# Tuning a nanobody against a carboxymuconolactone decarboxylase family protein

The target is a bacterial carboxymuconolactone decarboxylase family protein.

Target sequence: MVPLPEPYRRFQEEYAQVWRAYDALGSAAHGAGPLDERSRALVKLGIAIGAQHEGAVHSHVRKALDAGVSKDEIRHAALLAVTTLGFPAMMAALTWVEDMLK

Starting nanobody, numbered sequentially: EVQLVESGGGLVQPGGSLRLSCAASGFTFGDGDIIGWVRRAPGKGEELVARLLVSNGATSYADSVKGRFTISADISKNTAYLQMNSLRVEDTAVYYCARDSSHFDFFDDDFGYWGQGTLVTVSS

Predicted structure:
Amino acid sequence: MVPLPEPYRRFQEEYAQVWRAYDALGSAAHGAGPLDERSRALVKLGIAIGAQHEGAVHSHVRKALDAGVSKDEIRHAALLAVTTLGFPAMMAALTWVEDMLK
Amino acid sequence: EVQLVESGGGLVQPGGSLRLSCAASGFTFGDGDIIGWVRRAPGKGEELVARLLVSNGATSYADSVKGRFTISADISKNTAYLQMNSLRVEDTAVYYCARDSSHFDFFDDDFGYWGQGTLVTVSS
């Protein structure tokens, strides 16, 4: 029994070609330029914050920690959102970041 | 077809060792991939045991296995491993190999691909 949420598991099974193409696109984008793993992790976290997707923020905090990004650097990434997203959205992101750090 | 196939499970006495393997097919482990080992003990939920970031080799472990288990990968063989030493009865579980990627956003730390699992039983 696979622990993946059922809608995602069903999508992968029912639309395998779409899923494989999506995965391949992500891999190509990930490797298309010179950014190192640490830098890519911070950029992905920033994008998740900008998209205001709680689950994506949680995921990319963990992946940033994997890549050697410090807790303070991760907090700083959330703070940087304030002049683009506004204070309430920045506070939401910081809250989601802190969910994973504490 | 994308597959992760675990092997190497079995019955072992406390204090013993096992090495689990996870052969990937239909894709190649690469830059941005995160390999994980997850276990499910009888009557318990899932526990992330180990993570490996393929690009730089960084690893992390659950406190329950730290110092006893080692995750590794041989990219040229498209295979990941979990070396389990000093096994205890509480390590009894079905062990799943899993793959996530830095480009996925869908899950709080959940992996996007899972194997079928291999049973490890630690018993006298």
């Amino acid at each position: 029994m696979v622990p993946l949420p059922e809608p995602y598991r069903r999508f992968q099974e029912e639309y395998a070609q779409v899923w494989r193409a999506y995965d391949a696109l992500g891999s190509a984008a990930h490797g298309a330029g010179p950014l190192d793993e640490r830098s890519r992790a911070l950029v992905k976290l920033g994008i998740a914050i900008g998209a205001q997707h709680e689950g994506a923020v949680h995921s990319h905090v963990r992946k940033a920690l994997d890549a050697g990004v410090s807790k303070d650097e991760i907090r700083h990434a959330a703070l940087l959102a304030v002049t683009t997203l506004g204070f309430p959205a920045m506070m939401a992101a910081l809250t989601w970041v802190e969910d994973m750090l504490k | 077809e994308v597959q992760l196939v675990e092997s190497g499970g079995g019955l072992v006495q406390p204090g013993g060792s096992l090495r689990l393997s996870c052969a990937a097919s239909g894709f190649t482990f690469g830059d941005g991939d995160i390999i994980g080992w997850v276990r499910r003990a009888p009557g318990k939920g899932e526990e992330l045991v180990a993570r490996l970031l393929v690009s730089n080799g960084a690893t992390s472990y659950a406190d329950s296995v730290k110092g006893r288990f080692t995750i590794s990968a041989d990219i040229s063989k498209n295979t990941a491993y979990l070396q389990m030493n000093s096994l205890r009865v509480e390590d009894t579980a079905v062990y799943y190999c899993a793959r996530d990627s830095s480009h996925f956003d869908f899950f709080d730390d959940d992996f996007g691909y899972w194997g079928q699992g291999t049973l490890v039983t630690v018993s006298s």

All structures and binding effects here are inferred from computer predictions, not measured.

## CDR3 residues 101 to 103

One would expect the serine 101 to phenylalanine variant to bind more weakly than the starting nanobody, which remains the reference. The backbone of Ser101 hydrogen bonds to target Lys63. Phe101 loses that bond and lies against target Trp19, while binder Tyr113 stops packing there. The bulky ring probably disturbs the loop around it.

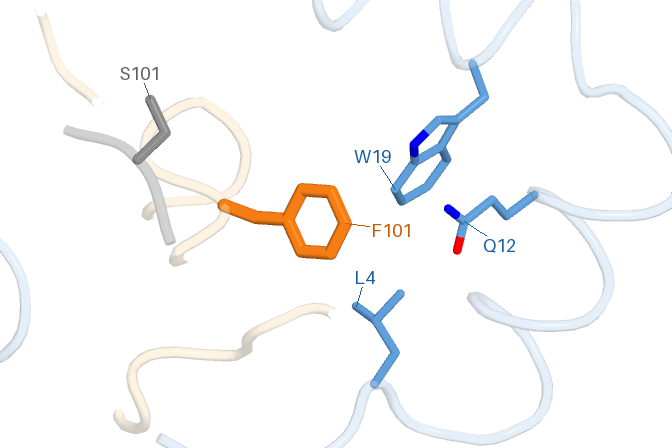
Serine 101 to phenylalanine, with the old side chain overlaid in gray, the new one in orange, and target Leu4, Gln12 and Trp19 in blue. Only one of the repeated predictions is pictured each time, with dashes for its possible hydrogen bonds; the text follows the consensus of the predictions, so the two can differ.

For serine 102 to glutamine, predicted binding is higher, and this variant becomes the reference. Serine hydrogen bonds to target Glu37, whereas the longer glutamine reaches target His30 and both bonds to it and rests against it. That reach may explain the gain, although binder residues 106 to 108 also rearrange their contacts.

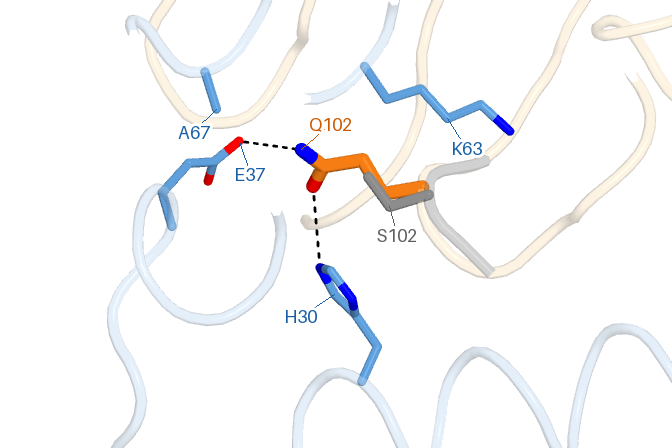
Serine 102 to glutamine, with target His30, Glu37, Lys63 and Ala67.

Next is histidine 103 to tyrosine. Predicted verdict: neutral, so the reference stands. Both rings hydrogen bond to target Asp23 and cover Gly26 and Ser27 on the same helix. Tyrosine adds contact with target His30 but gives up histidine's bonds to the helix backbone, apparently an even trade.

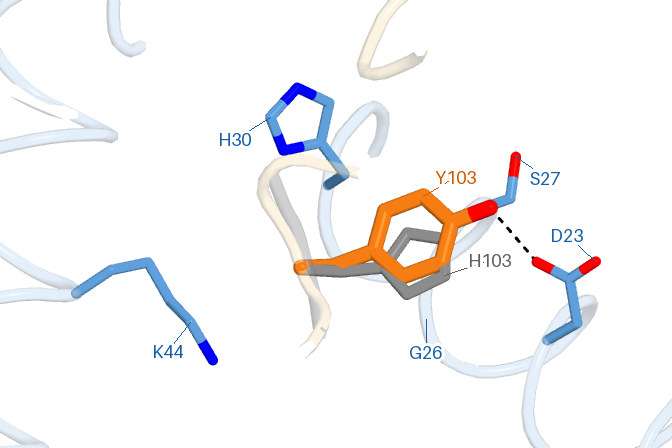
Histidine 103 to tyrosine, with target Asp23, Gly26, Ser27 and His30.

## CDR2 and the length of CDR3

Changing alanine 58 to serine in CDR2 should leave predicted binding about as tight as the reference's. Alanine only grazes target Asp66, and the new hydroxyl bonds to that residue's backbone. Such a bond may do little more than replace one to water. The change is not kept.

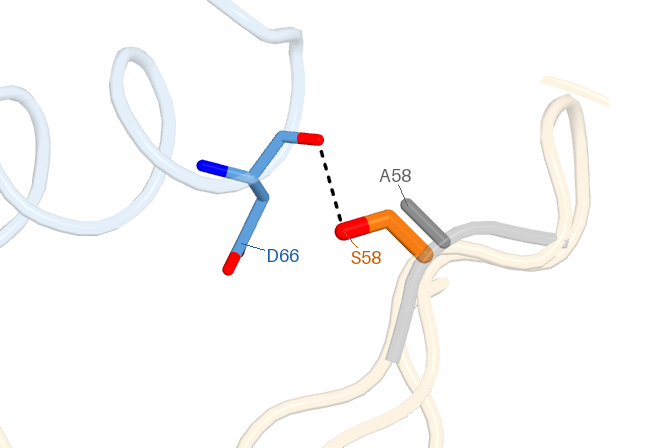
Alanine 58 to serine, with target Asp66.

For histidine 103 to tyrosine, aspartate 109 to glycine and glycine 112 to proline together, modelled binding is higher, and all three enter the reference. Tyr103 again reaches target His30. Asp109 only brushes target Leu4 and Pro5, so glycine sacrifices little. Pro112 keeps the backbone bond to target Gln12, adds packing against target Trp19 and may stiffen the loop. Since tyrosine alone is neutral, the other changes probably matter, but their shares cannot be separated.

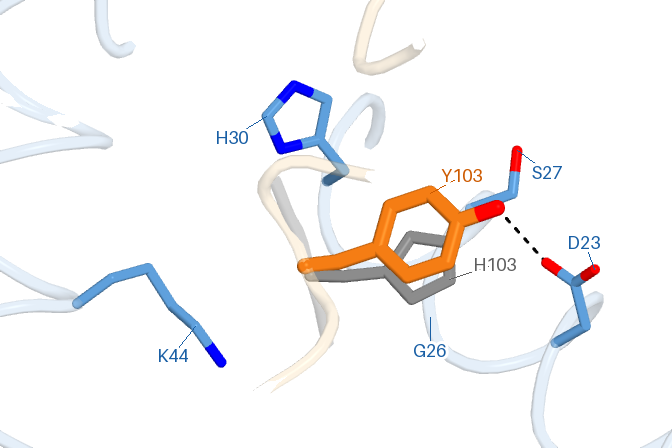
Histidine 103 to tyrosine in the combined variant, with target Asp23, Gly26, Ser27 and His30.

Now take serine 55 to arginine, asparagine 56 to histidine and proline 112 to aspartate. Predicted verdict: a large loss, and none is kept. In CDR2, Arg55 forfeits serine's hydrogen bond to target Glu37, and His56 trades a bond to the target's Asp66 backbone for contact with Glu37. Asp112 retains proline's contacts, but the whole nanobody shifts. The missing CDR2 bonds are a plausible cause, though no change is isolated.

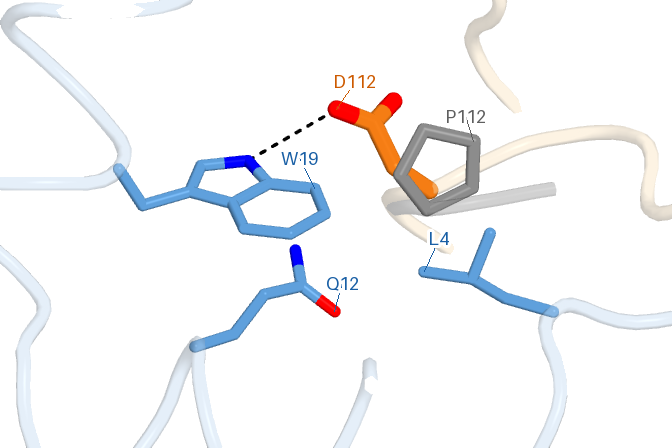
Proline 112 to aspartate, with target Leu4, Gln12 and Trp19.

## Around target Trp19 and Asp23

One would expect the tyrosine 113 to valine variant to bind more weakly than the reference, so tyrosine stays. At the end of CDR3, Tyr113 lies against target Trp19 and hydrogen bonds to both it and target Asp23. Valine, short and lacking a hydroxyl, only skims the target's Gln12 and Trp19. The site seems to need tyrosine's reach and polar tip.

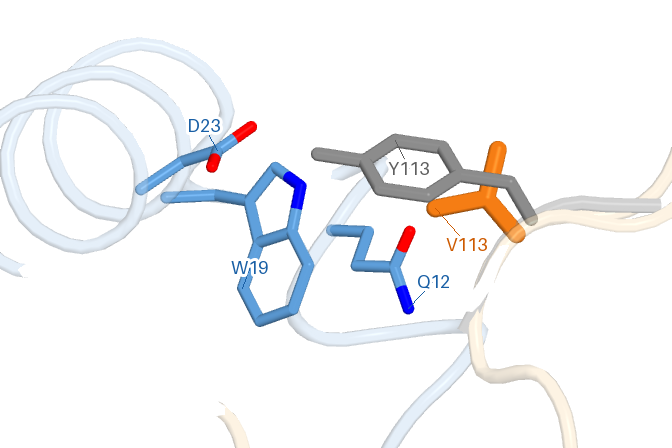
Tyrosine 113 to valine, with target Gln12, Trp19 and Asp23.

For tyrosine 103 to leucine, computed binding is far lower, and the change is dropped. Leucine still touches target Gly26 and His30 but loses Ser27 and the hydrogen bond to Asp23. Histidine and tyrosine both offer a flat ring with a polar group, which suggests that hydrophobic bulk alone is insufficient on this helix.

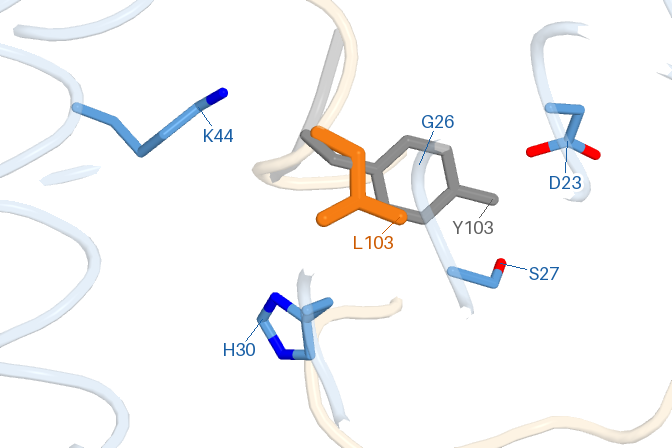
Tyrosine 103 to leucine, with target Asp23, Gly26, Ser27 and His30.

The next variant combines phenylalanine 104 to threonine, aspartate 110 to phenylalanine and tyrosine 113 to valine. Predicted verdict: a loss, leaving the reference unchanged. Thr104 gives up the ring's packing against target Trp19, Tyr22 and Asp23, and Val113 makes no lasting contact. Phe110 settles against target Leu4, Pro5 and Tyr8, where aspartate hardly engages, but this does not rescue the variant. Val113 already hurts alone, so the effects of the other two remain uncertain.

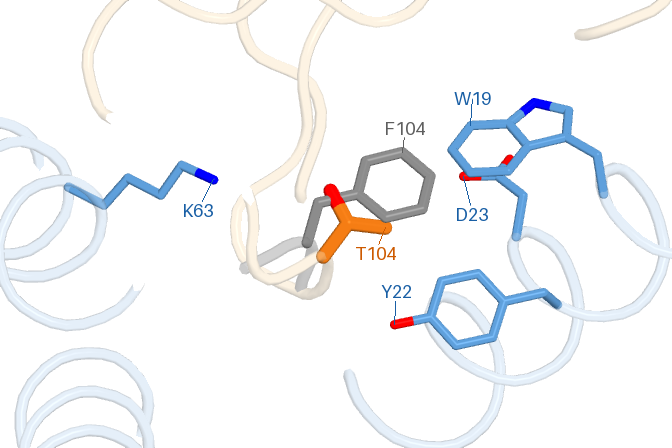
Phenylalanine 104 to threonine, with target Trp19, Tyr22, Asp23 and Lys63.

## The charged surface from target Asp23 to Asp66

With arginine 51 changed to lysine in CDR2, one would expect weaker binding, so arginine stays. Both form a salt bridge with target Asp66, and lysine even avoids the close approach to positively charged target Arg62. However, it loses packing against Arg62, and CDR3 loses backbone bonds to target Ser59 and His60. Charge alone apparently cannot replace arginine's broad tip.

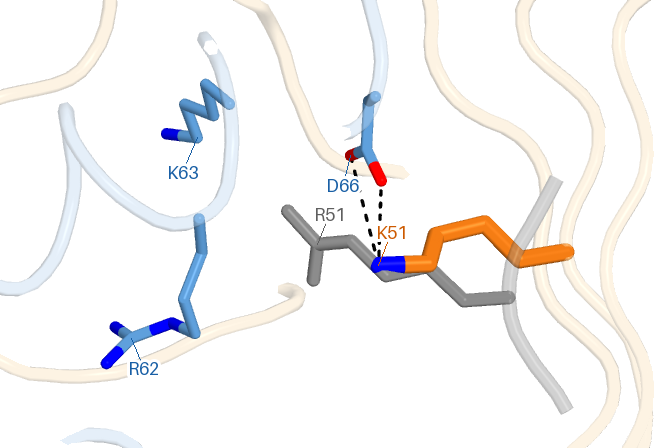
Arginine 51 to lysine, with target Arg62, Lys63 and Asp66.

For serine 101 to valine, predicted binding is higher, and this becomes the reference. Both residues make the same backbone bond to target Lys63, so their direct contacts do not explain the gain. A small branched side chain may steady CDR3 where phenylalanine is too large. Other contacts shift too, with binder Asp31 gaining a hydrogen bond to target His30.

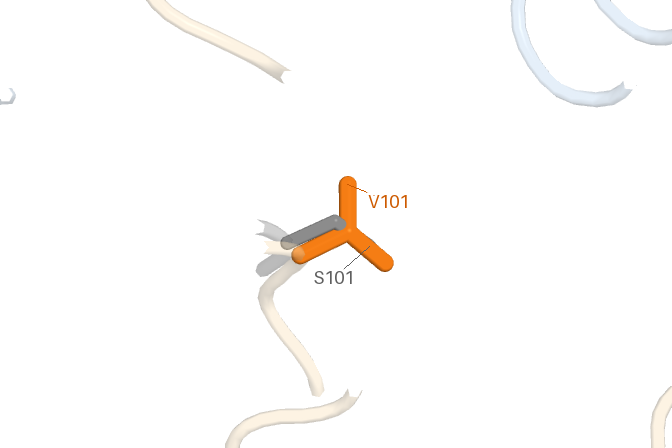
Serine 101 to valine, with no target residue near enough to be drawn.

Consider tyrosine 103 to arginine. Predicted verdict: a loss, so it is not kept. Arginine forms a salt bridge with target Asp23 but no longer covers target His30, and binder Gln102 loses its bond to that histidine. The charge pair seems not to repay the loss of the ring.

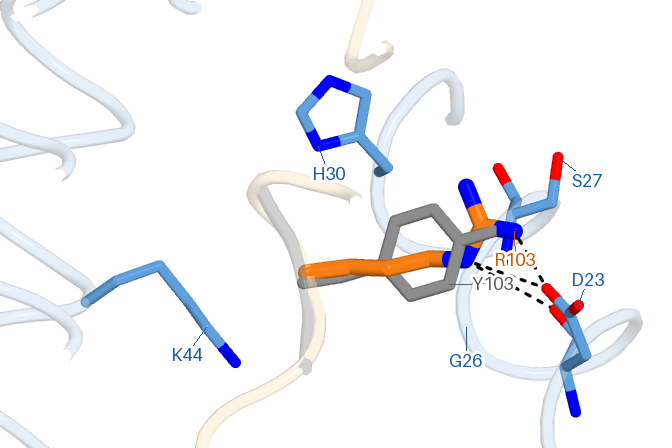
Tyrosine 103 to arginine, with target Asp23, Gly26, Ser27 and His30.

One would expect a variant with valine 101 to serine, glutamine 102 to tyrosine and proline 112 to alanine to bind far more weakly than the reference, which stands. Ser101 keeps the backbone bond to target Lys63 but undoes a favorable change. Tyr102 spreads across target His30, Glu37 and Lys63, keeping a Glu37 bond that glutamine also makes by now, but losing the His30 bond. Ala112 lacks proline's current packing against target Leu4. The cost may well be shared.

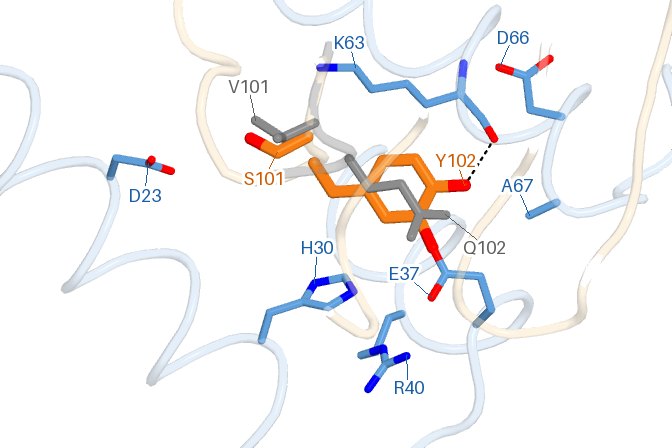
Glutamine 102 to tyrosine and valine 101 to serine, with target residues including His30, Glu37 and Lys63.

For tyrosine 103 to leucine, this time alongside Val101, modelled binding is again far lower, and tyrosine stays. Leucine finds new contacts with target Ala29 and Lys44 but once more abandons Asp23 and Ser27. Binder Asp31 also loses its salt bridge to target Arg40. Seeing this outcome in two backgrounds strengthens the case for a polar ring.

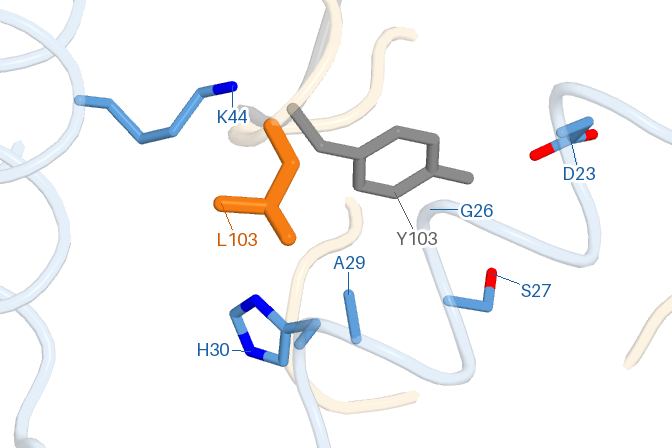
Tyrosine 103 to leucine, with target Asp23, Gly26, Ser27, Ala29, His30 and Lys44.

At the start of CDR3, arginine 99 changes to histidine. Predicted verdict: a loss, so arginine is retained. The salt bridge to target Asp23 disappears, with no other contact changing. Histidine is shorter and mostly uncharged at neutral pH, which likely makes it a poor partner for that carboxylate.

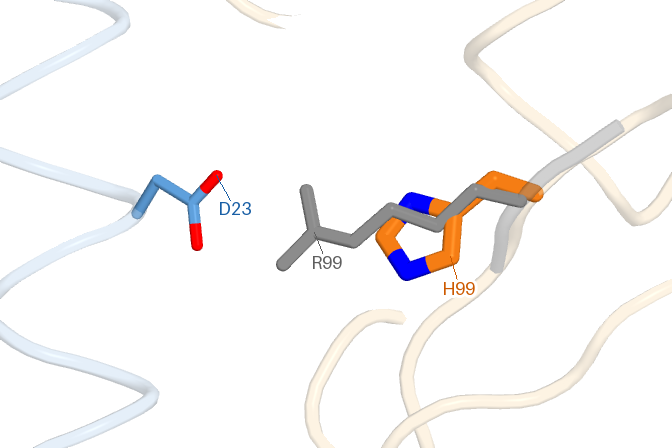
Arginine 99 to histidine, with target Asp23.

The arginine 51 to asparagine variant is expected to bind more weakly than the reference and is set aside. A hydrogen bond replaces the salt bridge and packing with target Asp66, and binder Asp110 loses its salt bridge to target Arg62. Together with the lysine result, this suggests that both charge and shape count here.

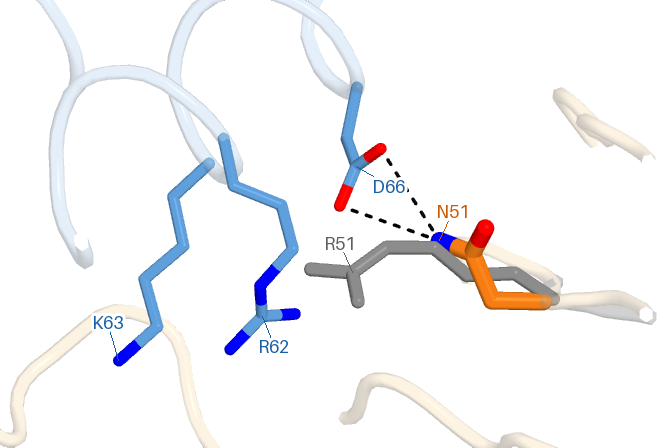
Arginine 51 to asparagine, with target Arg62, Lys63 and Asp66.

For serine 55 to glycine, predicted binding is far lower, so serine stays. Removing the side chain removes its hydrogen bond to target Glu37, and glycine may also loosen the CDR2 turn. The earlier variant containing Arg55 loses the same bond, which fits an important role for this hydroxyl.

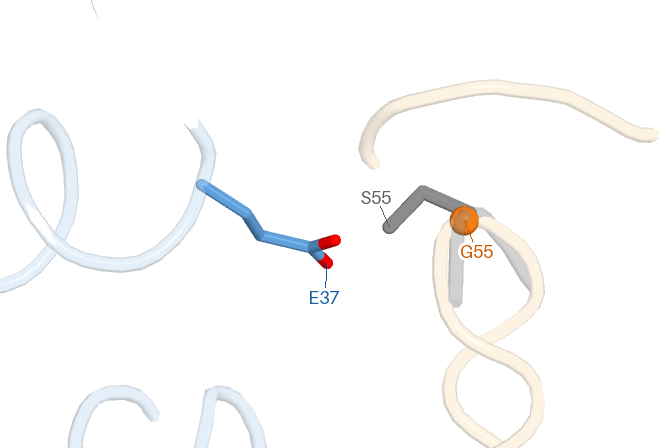
Serine 55 to glycine, with target Glu37.

## The interface as a whole

The best design carries serine 101 to valine, serine 102 to glutamine, histidine 103 to tyrosine, aspartate 109 to glycine and glycine 112 to proline. It is predicted to bind far better than the starting nanobody, with a confidently modelled interface.

Final sequence: EVQLVESGGGLVQPGGSLRLSCAASGFTFGDGDIIGWVRRAPGKGEELVARLLVSNGATSYADSVKGRFTISADISKNTAYLQMNSLRVEDTAVYYCARDVQYFDFFDGDFPYWGQGTLVTVSS

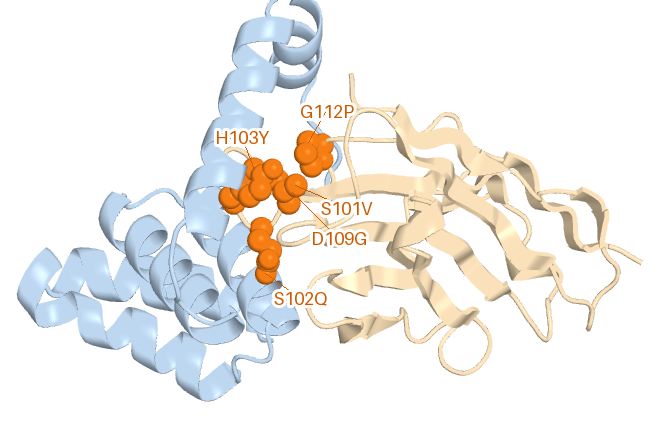
The final complex, with the target in pale blue, the nanobody in pale orange and the changed side chains as orange spheres.

The predictions favor a CDR3 that lays aromatic rings along the target's helices. Binder position 103 does best with tyrosine or histidine bonding to target Asp23, and position 113 with tyrosine spanning target Trp19 and Asp23. Binder Phe104, Phe106 and Phe107 cover the patch around target Tyr8 and Trp19, though none is tested alone. Compact valine suits 101, and glutamine at 102 links target His30 and Glu37. Gly109 and Pro112 are supported only in combination.

Around that core, the predictions favor specific polar partners: binder Arg99 for target Asp23, binder Arg51 for target Asp66, and binder Ser55 for target Glu37. They argue against a large ring at 101, leucine or arginine at 103, valine at 113, shortening either arginine and removing the hydroxyl at 55, even when new contacts appear in exchange.